A tyrosine on a loop, lying against the binder's second helix, is the landmark of this site on the target, a ribosomal protein S18 acetylase RimI-like enzyme from Micrococcales. The binder is a 65-residue miniprotein. All structures and binding outcomes here are predictions, with no measured affinity behind them.

Target sequence: MNSMSGFADYRPGESEARADLTIRPAAPADLEPMLVLQELAGRPTYPQSLRAAIDDVGRLVVVAFAGDELAGWSKTHFYEERDGAAPAGQYLGGVEVAPDWRRRGVATALTDARLNWIAERAESAWYTVNVGNRASLELHRRWGFTEVARASSFHGVEFSGGAGLLLRADLNGNVATGRHTGTTPSTKGS

Starting binder: MRRSRQFSNIDEIAEYVREKGLSKEDARILLEEFMEAAWDSNGFSPDVENSPSYRAAKRLYDSLQ

Computed backbone of the complex, before any changes:
């Protein structure tokens, strides 16, 4: 998620200067700078699937720009069918944040955008994570993610060290629930 | 337009490609999606490259060049 690649304490309301960001769906012209951020994170790039995701109306690929500079991007995954304990539905993918933009609220803004998009289409958002990734787990509590299963794999994806968690956020009550997903009802104005 | 198939099982993708039900381009897209999900779920740790399912996906992906 964002713990290893982001490696940032992104609590934007506590200490860091907030970036003035434009958040929007990715367009084909954004592909090349998005791939650059993947390379900077030290991971392989997968341009064919990323381009297909940008064009896929059943998924969101979202970008965050500071002026004309790409500050970060993220996407959703959609699974049509259940695989064991892992439901069909809308899953969060990873978050890529440019090094110069870390700790400025970029990951939070991208995650807010993805969850708002999912909420228009589903009652739950899903997220899988390696059990050892405590930073990602703590971070996602702010959006109401809670553990619903543990397994060695979900949707065929295995976890290094042998164990992963499946987490769920309930999106139905976010107007009435209060503090998680943005804490107050006023955060629903997106 | 919807993509043709979503697979959670690399063995199913390999079988489908072998039976010629999936184009090389579509197979590469599905394999890239699988490998990217593996990286995402493992916090971009390079240890994901030691996973048997990831390695199987990578081998099939490389063979489709």
């Amino acid at each position: 998620m964002n713990s290893m690649s982001g490696f940032a304490d992104y609590r934007p309301g506590e200490s860091e200067a907030r970036a003035d960001l434009t958040i929007r769906p990715a367009a084909p012209a954004d592909l090349e700078p998005m791939l650059v951020l993947q390379e900077l994170a030290g991971r392989p790039t997968y341009p064919q699937s990323l381009r297909a995701a940008i064009d896929d109306v059943g998924r969101l690929v979202v970008v965050a720009f500071a002026g004309d500079e790409l500050a970060g991007w993220s996407k959703t995954h959609f699974y049509e069918e259940r695989d064991g304990a892992a439901p069909a539905g809308q899953y969060l993918g990873g978050v890529e944040v440019a090094p110069d933009w870390r700790r400025r609220g970029v990951a939070t803004a991208l995650t807010d955008a993805r969850l708002n998009w999912i909420a228009e289409r589903a009652e739950s958002a899903w997220y899988t994570v390696n059990v050892g990734n405590r930073a990602s787990l703590e971070l996602h509590r702010r959006w109401g993610f809670t553990e619903v299963a543990r397994a060695s794999s979900f949707h065929g994806v295995e976890f290094s060290g042998g164990a992963g968690l499946l987490l769920r956020a309930d999106l139905n009550g976010n107007v009435a629930t209060g503090r998680h997903t943005g804490t107050t009802p006023s955060t629903k104005g997106s | 337009m919807r993509r043709s198939r979503q697979f959670s099982n690399i063995d199913e993708i390999a079988e489908y490609v072998r039976e010629k039900g999936l184009s090389k381009e579509d197979a590469r897209i599905l394999l890239e999606e699988f490998m990217e999900a593996a990286w995402d779920s493992n916090g971009f740790s390079p240890d994901v490259e030691n996973s048997p399912s990831y390695r199987a996906a990578k081998r099939l992906y490389d063979s489709l060049q």

Each variant is built on, and compared with, the best design so far, called the incumbent. All edits are to the binder.

The first variant is p.Ala38Leu + p.Asp40Glu + p.Ser41Trp + p.Gly43Ile. In helix 2, Ala38 touches target Val157, Asp40 pairs with target Arg43, and Ser41 hydrogen-bonds to target Thr128; loop residue Gly43 makes little contact. Affinity is expected to stay about the same, so the incumbent stands. Glu40 switches to target Lys75 and Trp41 packs against target Phe154 and Phe159, but the pose shifts and binder Ser8 loses contacts, perhaps cancelling any gain.

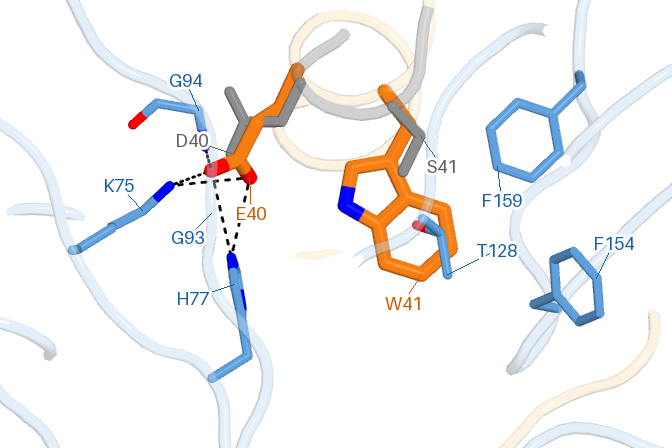
p.Asp40Glu and p.Ser41Trp near target Lys75, His77, Thr128 and Phe159, with old side chains gray, new ones orange and target residues blue. These views use one predicted model apiece and draw its polar contacts as dashes; only those that persist from model to model count as bonds in the text.

Next comes p.Gln6Lys + p.Ile29Gln + p.Met35Tyr + p.Glu36Met. Loop residue Gln6 rests on target Tyr79. In helix 2, Ile29 lies against target Gln48, Ser49 and Ala52, Met35 meets target Tyr46, and Glu36 pairs with target Arg43 and Lys75. The set is expected to reduce affinity sharply and is discarded. No reliable pose emerges, leaving the cause open, although removing both a charge and a hydrophobic anchor could contribute.

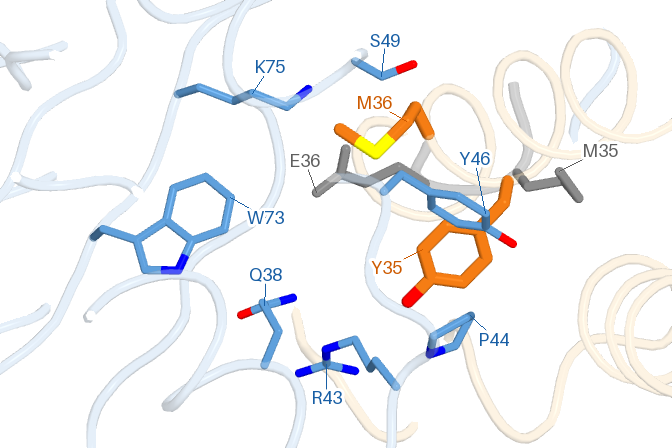
p.Glu36Met and p.Met35Tyr near target Arg43, Tyr46 and Lys75.

In p.Arg28Phe + p.Glu32Asp + p.Tyr54Trp, Arg28 of helix 2 only grazes target Gln48, its neighbour Glu32 hydrogen-bonds to the backbone of target Gln48 and Ser49, and Tyr54 of helix 4 bonds to target Tyr46. A large reduction in affinity is expected, and the incumbent remains. The binder cannot be placed with confidence. Aspartate may fall short of the backbone, and tryptophan lacks tyrosine's hydroxyl, but neither effect is isolated.

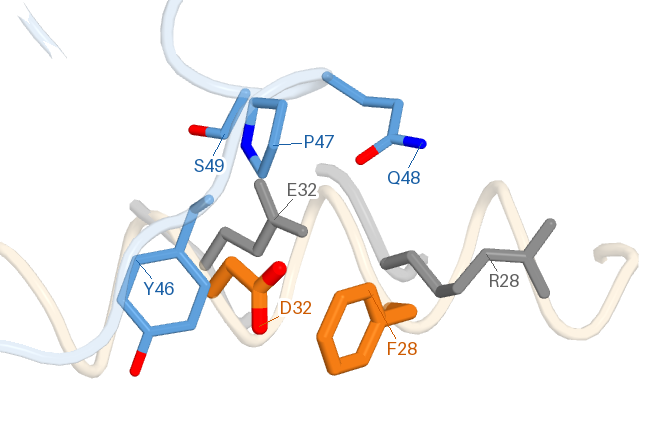
p.Glu32Asp and p.Arg28Phe beside target Tyr46, Gln48 and Ser49.

The single edit p.Ser41Ala removes the hydroxyl that bonds to target Thr128. It is expected to enhance affinity and is carried forward. Ala41 keeps the backbone hydrogen bond to target Asn130 and the packing on target Phe159, while binder Trp39 moves from target Arg43 to Tyr46. A methyl group probably suits this aromatic neighbourhood, and alanine also favors helix.

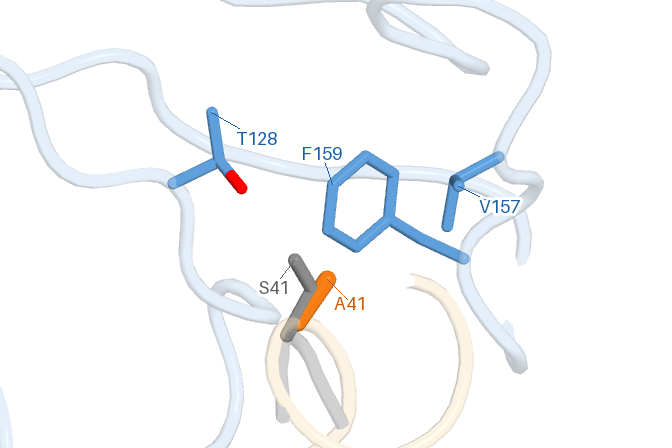
p.Ser41Ala among target Thr128, Val157 and Phe159.

The variant p.Ser8Asp + p.Glu33Ser + p.Phe34Tyr + p.Ala37Glu alters the N-terminal loop and helix 2. Ser8 contacts target Asp83, His155 and Gly156, Glu33 pairs with target Arg59, Phe34 covers target Gly156 and Val157, and Ala37 makes little contact. These edits are expected to reduce affinity and are dropped. Glu37 bonds to target His77 and Tyr79, but the pose shifts, the Arg59 salt bridge goes, and Asp8 holds no steady contact, possibly repelled by target Asp83.

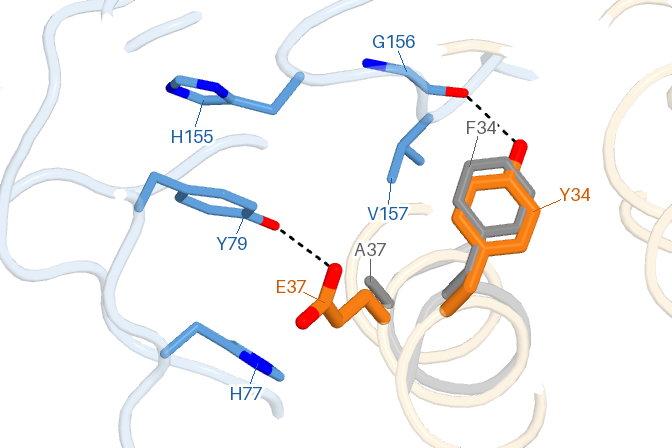
p.Ala37Glu and p.Phe34Tyr near target His77, Tyr79 and Gly156.

With p.Glu32Leu + p.Trp39Ile + p.Ser51Lys, the outgoing residues are all hydrogen-bonded: Glu32 to target Gln48 and Ser49, Trp39 to target Tyr46, and loop residue Ser51 to target Glu158. Reduced affinity is expected, so the incumbent is kept. The replacements only pack, with Lys51 forming no salt bridge to target Glu158. Leucine and isoleucine side chains cannot hydrogen-bond, which may account for the loss.

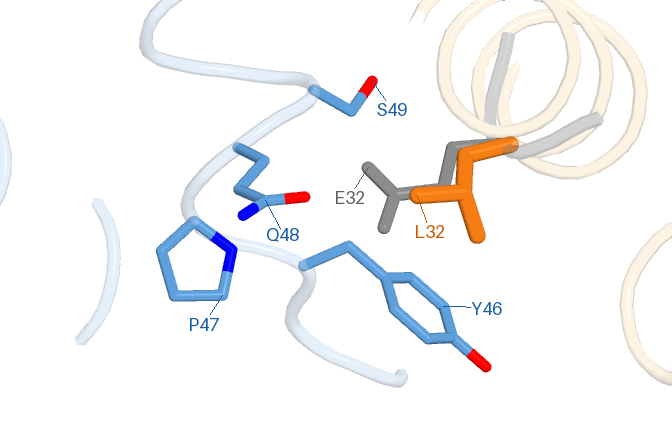
p.Glu32Leu beside target Tyr46, Gln48 and Ser49.

The edit p.Glu33Tyr replaces a residue that touches target Ser49 and pairs with target Arg59. Expected affinity is essentially unchanged, and the edit is not adopted. Tyr33 hydrogen-bonds to target Arg59 and the Phe78 backbone and packs on target His77. This looks like an even exchange, suggesting the salt bridge is replaceable.

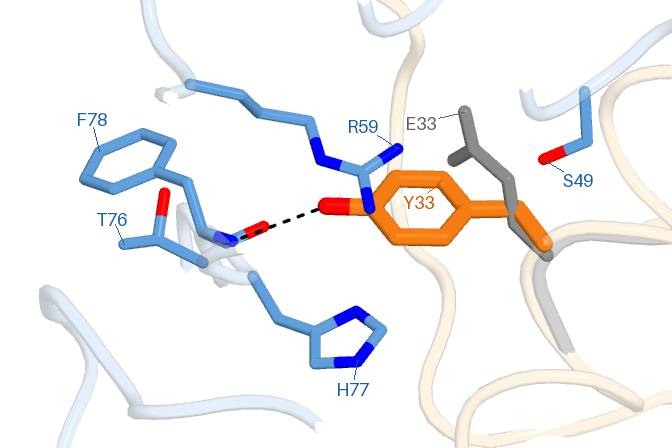
p.Glu33Tyr near target Arg59, His77 and Phe78.

In p.Ala38Ile, the original methyl group rests on target Val157. The edit is expected to leave affinity much as it is, and alanine stays. Isoleucine touches the same valine, so its extra bulk apparently finds no new partner.

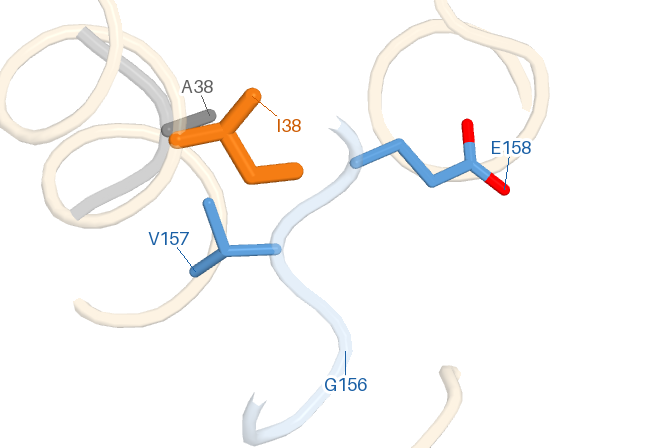
p.Ala38Ile beside target Gly156, Val157 and Glu158.

The next variant is p.Glu36Ser + p.Asp40Glu + p.Phe44Tyr. Glu36 pairs with target Lys75, Asp40 bonds to target His77 and the Gly94 backbone, and loop residue Phe44 lies on target Arg43. Together the edits are expected to enhance affinity, giving a new incumbent. Glu40 keeps aspartate's bonds and takes over the Lys75 salt bridge, Ser36 hydrogen-bonds to that lysine, and Tyr44 extends to target Pro44. One longer acid may serve this pocket well, but Glu40 also appeared in the neutral first variant and cannot be credited alone.

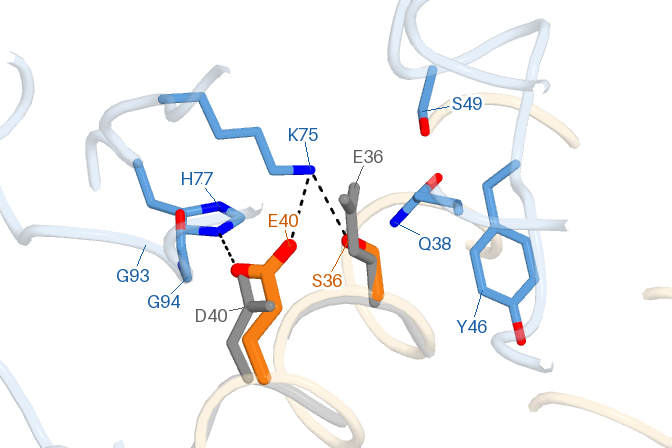
p.Asp40Glu and p.Glu36Ser near target Tyr46, Lys75, His77 and Gly94.

In p.Ser8Asn + p.Asn9Ser + p.Glu33Gly + p.Ser51Leu, Ser8 bonds to target His155 and Gly156, which Asn9 merely brushes. Glu33 pairs with target Arg59, and Ser51 bonds to target Glu158. Enhanced affinity is expected, and all four edits are retained. Asn8 adds bonds to the backbone of target Glu81 and Arg82, Ser9 has no steady partner, the Gly33 backbone bonds to target Ser49, and Leu51 lies across target Glu158, Phe159 and Ser160. A neutral amide plausibly suits the acidic loop, and leucine adds nonpolar contact, though their shares are unresolved.

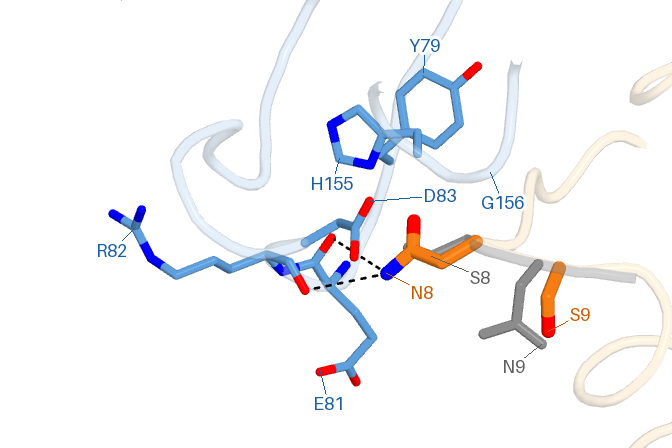
p.Ser8Asn and p.Asn9Ser near target Glu81, Arg82, Asp83 and His155.

Near the N-terminus, p.Arg2Trp removes a salt bridge to target Asp56. No appreciable change in affinity is expected, and arginine is kept. Trp2 finds no lasting contact, which suggests that this peripheral charge pair contributes little.

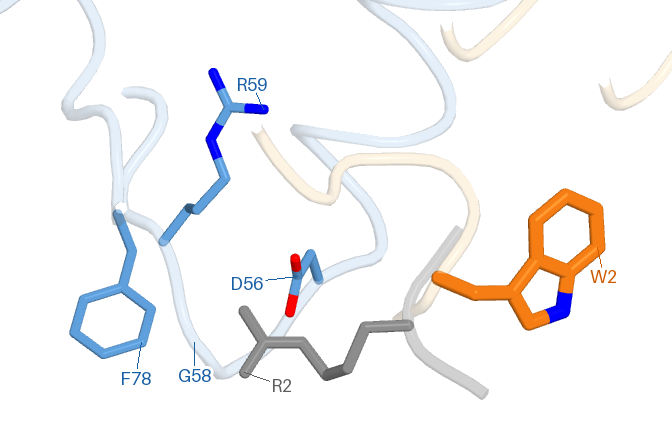
p.Arg2Trp near target Asp56, Arg59 and Phe78.

In helix 4, p.Ser53Thr alters a residue that bonds to target Glu158 through both backbone and side chain. Affinity is expected to hold level, so the incumbent continues. Threonine preserves those bonds and adds one to the target Gly156 backbone. The shared hydroxyl probably does the same job in either residue.

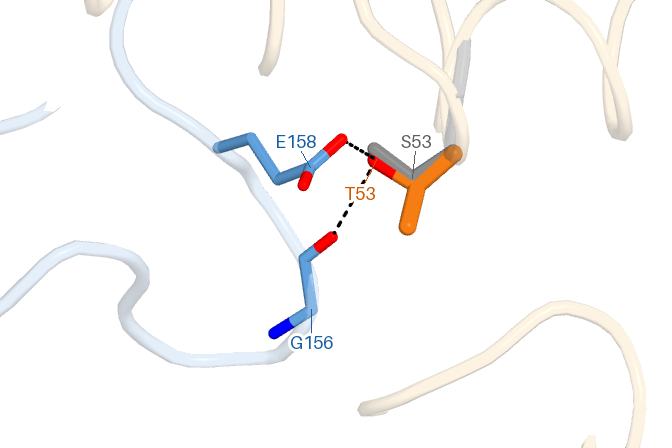
p.Ser53Thr beside target Gly156 and Glu158.

The loop edit p.Arg5Lys changes a salt-bridge partner of target Glu80. It is expected to be neutral for affinity and is not taken forward. Lys5 keeps the bridge and binder Arg2 joins it, so either positive side chain seems adequate.

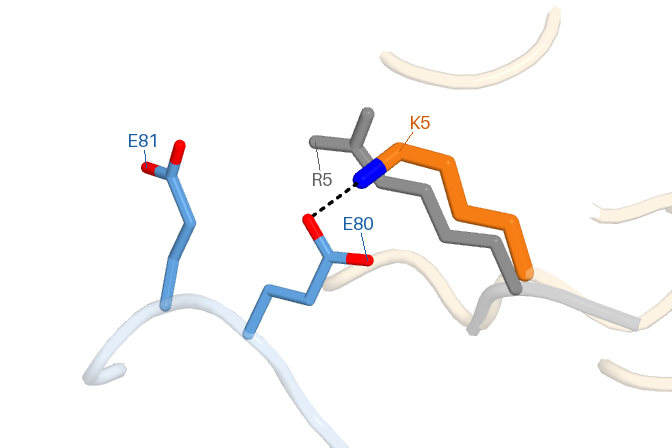
p.Arg5Lys beside target Glu80 and Glu81.

The variant p.Arg2His + p.Gln6Ala + p.Phe34Ile + p.Met35Phe follows. Arg2 pairs with target Asp56, Gln6 engages target His77, Phe78 and Tyr79, Phe34 covers target Gly156, and Met35 meets target Tyr46. The combination is expected to reduce affinity and is set aside. Phe35 still reaches the tyrosine, but His2 and Ile34 make little or no contact, Ala6 touches target His155 instead, and binder Ser4 leaves target Ala52 and Asp56. Displacement of the N-terminal loop is a plausible cause.

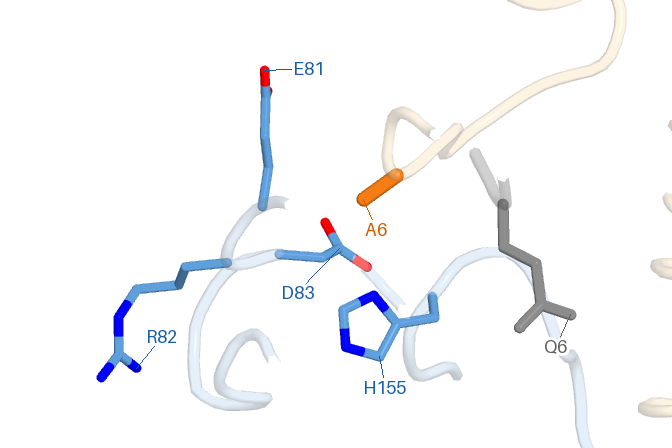
p.Gln6Ala near target Glu81, Arg82, Asp83 and His155, with the old binder laid onto the new pose.

In p.Arg2Leu + p.Arg28Leu + p.Ala41Ile + p.Pro52Gln, Arg2 pairs with target Asp56 and Ala41 contacts target Asn130 and Phe159. Arg28 and Pro52 (helix 4) only skim target Gln48 and Glu158, respectively. Expected affinity is about equal, leaving the incumbent in place. Leu2 disengages and Leu28 stays marginal, while Ile41 adds packing on target Val157 and the Gln52 backbone bonds to target Glu158. Why these additions bring no net benefit is unclear.

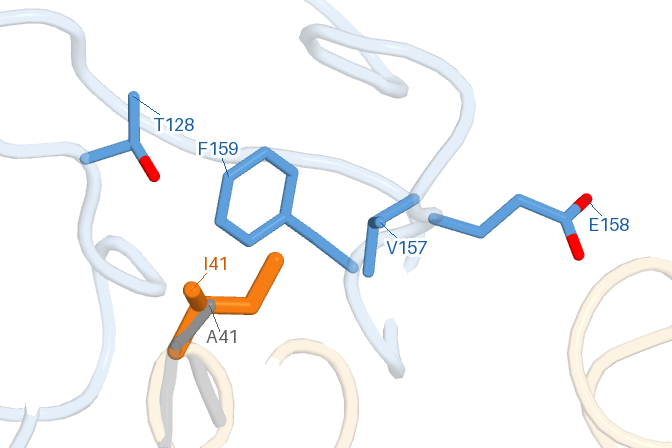
p.Ala41Ile among target Thr128, Val157 and Phe159.

The edit p.Ala38Phe enlarges a residue that now scarcely reaches target Val157. It is expected to enhance affinity and joins the incumbent. Phe38 packs on target Val157 and Glu158, while binder Ser36 loses its bond to target Lys75. The flat ring may cover this loop better than an aliphatic chain: isoleucine was neutral, as was the variant whose leucine reached both residues, although those had different backgrounds.

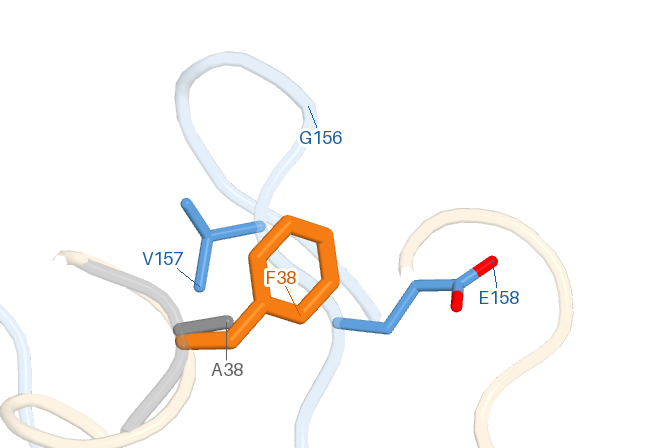
p.Ala38Phe beside target Gly156, Val157 and Glu158.

The best design overall is p.Ser8Asn + p.Asn9Ser + p.Glu33Gly + p.Glu36Ser + p.Ala38Phe + p.Asp40Glu + p.Ser41Ala + p.Phe44Tyr + p.Ser51Leu. Its interface is confidently predicted, and its edits are expected to enhance affinity greatly over the start.

Final binder: MRRSRQFNSIDEIAEYVREKGLSKEDARILLEGFMSAFWEANGYSPDVENLPSYRAAKRLYDSLQ

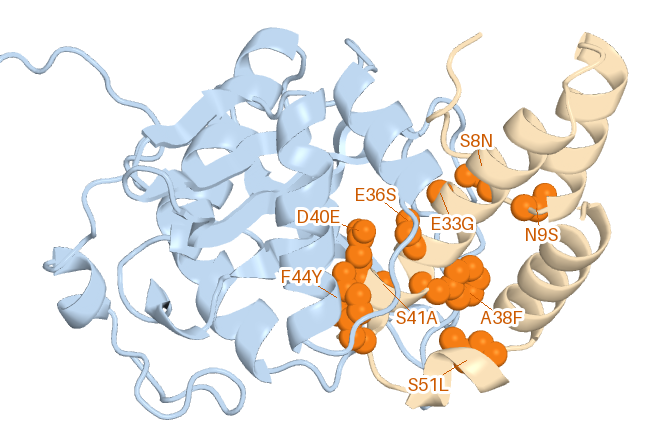
The whole final complex, with the target pale blue, the binder pale orange and side chains that differ from the start as orange spheres.

The predictions favor nonpolar cover for the target loop from Val157 to Phe159. Binder Phe38 and Ala41 have the clearest support, each having been tested alone, and Leu51 extends the patch. Binder Asn42 and a hydroxyl at position 53 supply hydrogen bonds to the same region.

Elsewhere, the favored designs place binder Glu40 among target Lys75, His77 and Gly94, and surround target Tyr46 with binder Glu32, Met35, Trp39 and Tyr54. In the N-terminal loop, neutral amides at binder positions 6 and 8 bond to the target's strand at His77 and its neighbouring acidic loop. The salt bridges from binder positions 2 and 33 appear dispensable.

The predictions disfavor variants that shorten binder Glu32 or make it nonpolar, replace Trp39 or Tyr54, remove the amide at position 6, or put an acid at position 8. Each of these edits came with others, so the warnings apply most firmly to the combinations tested.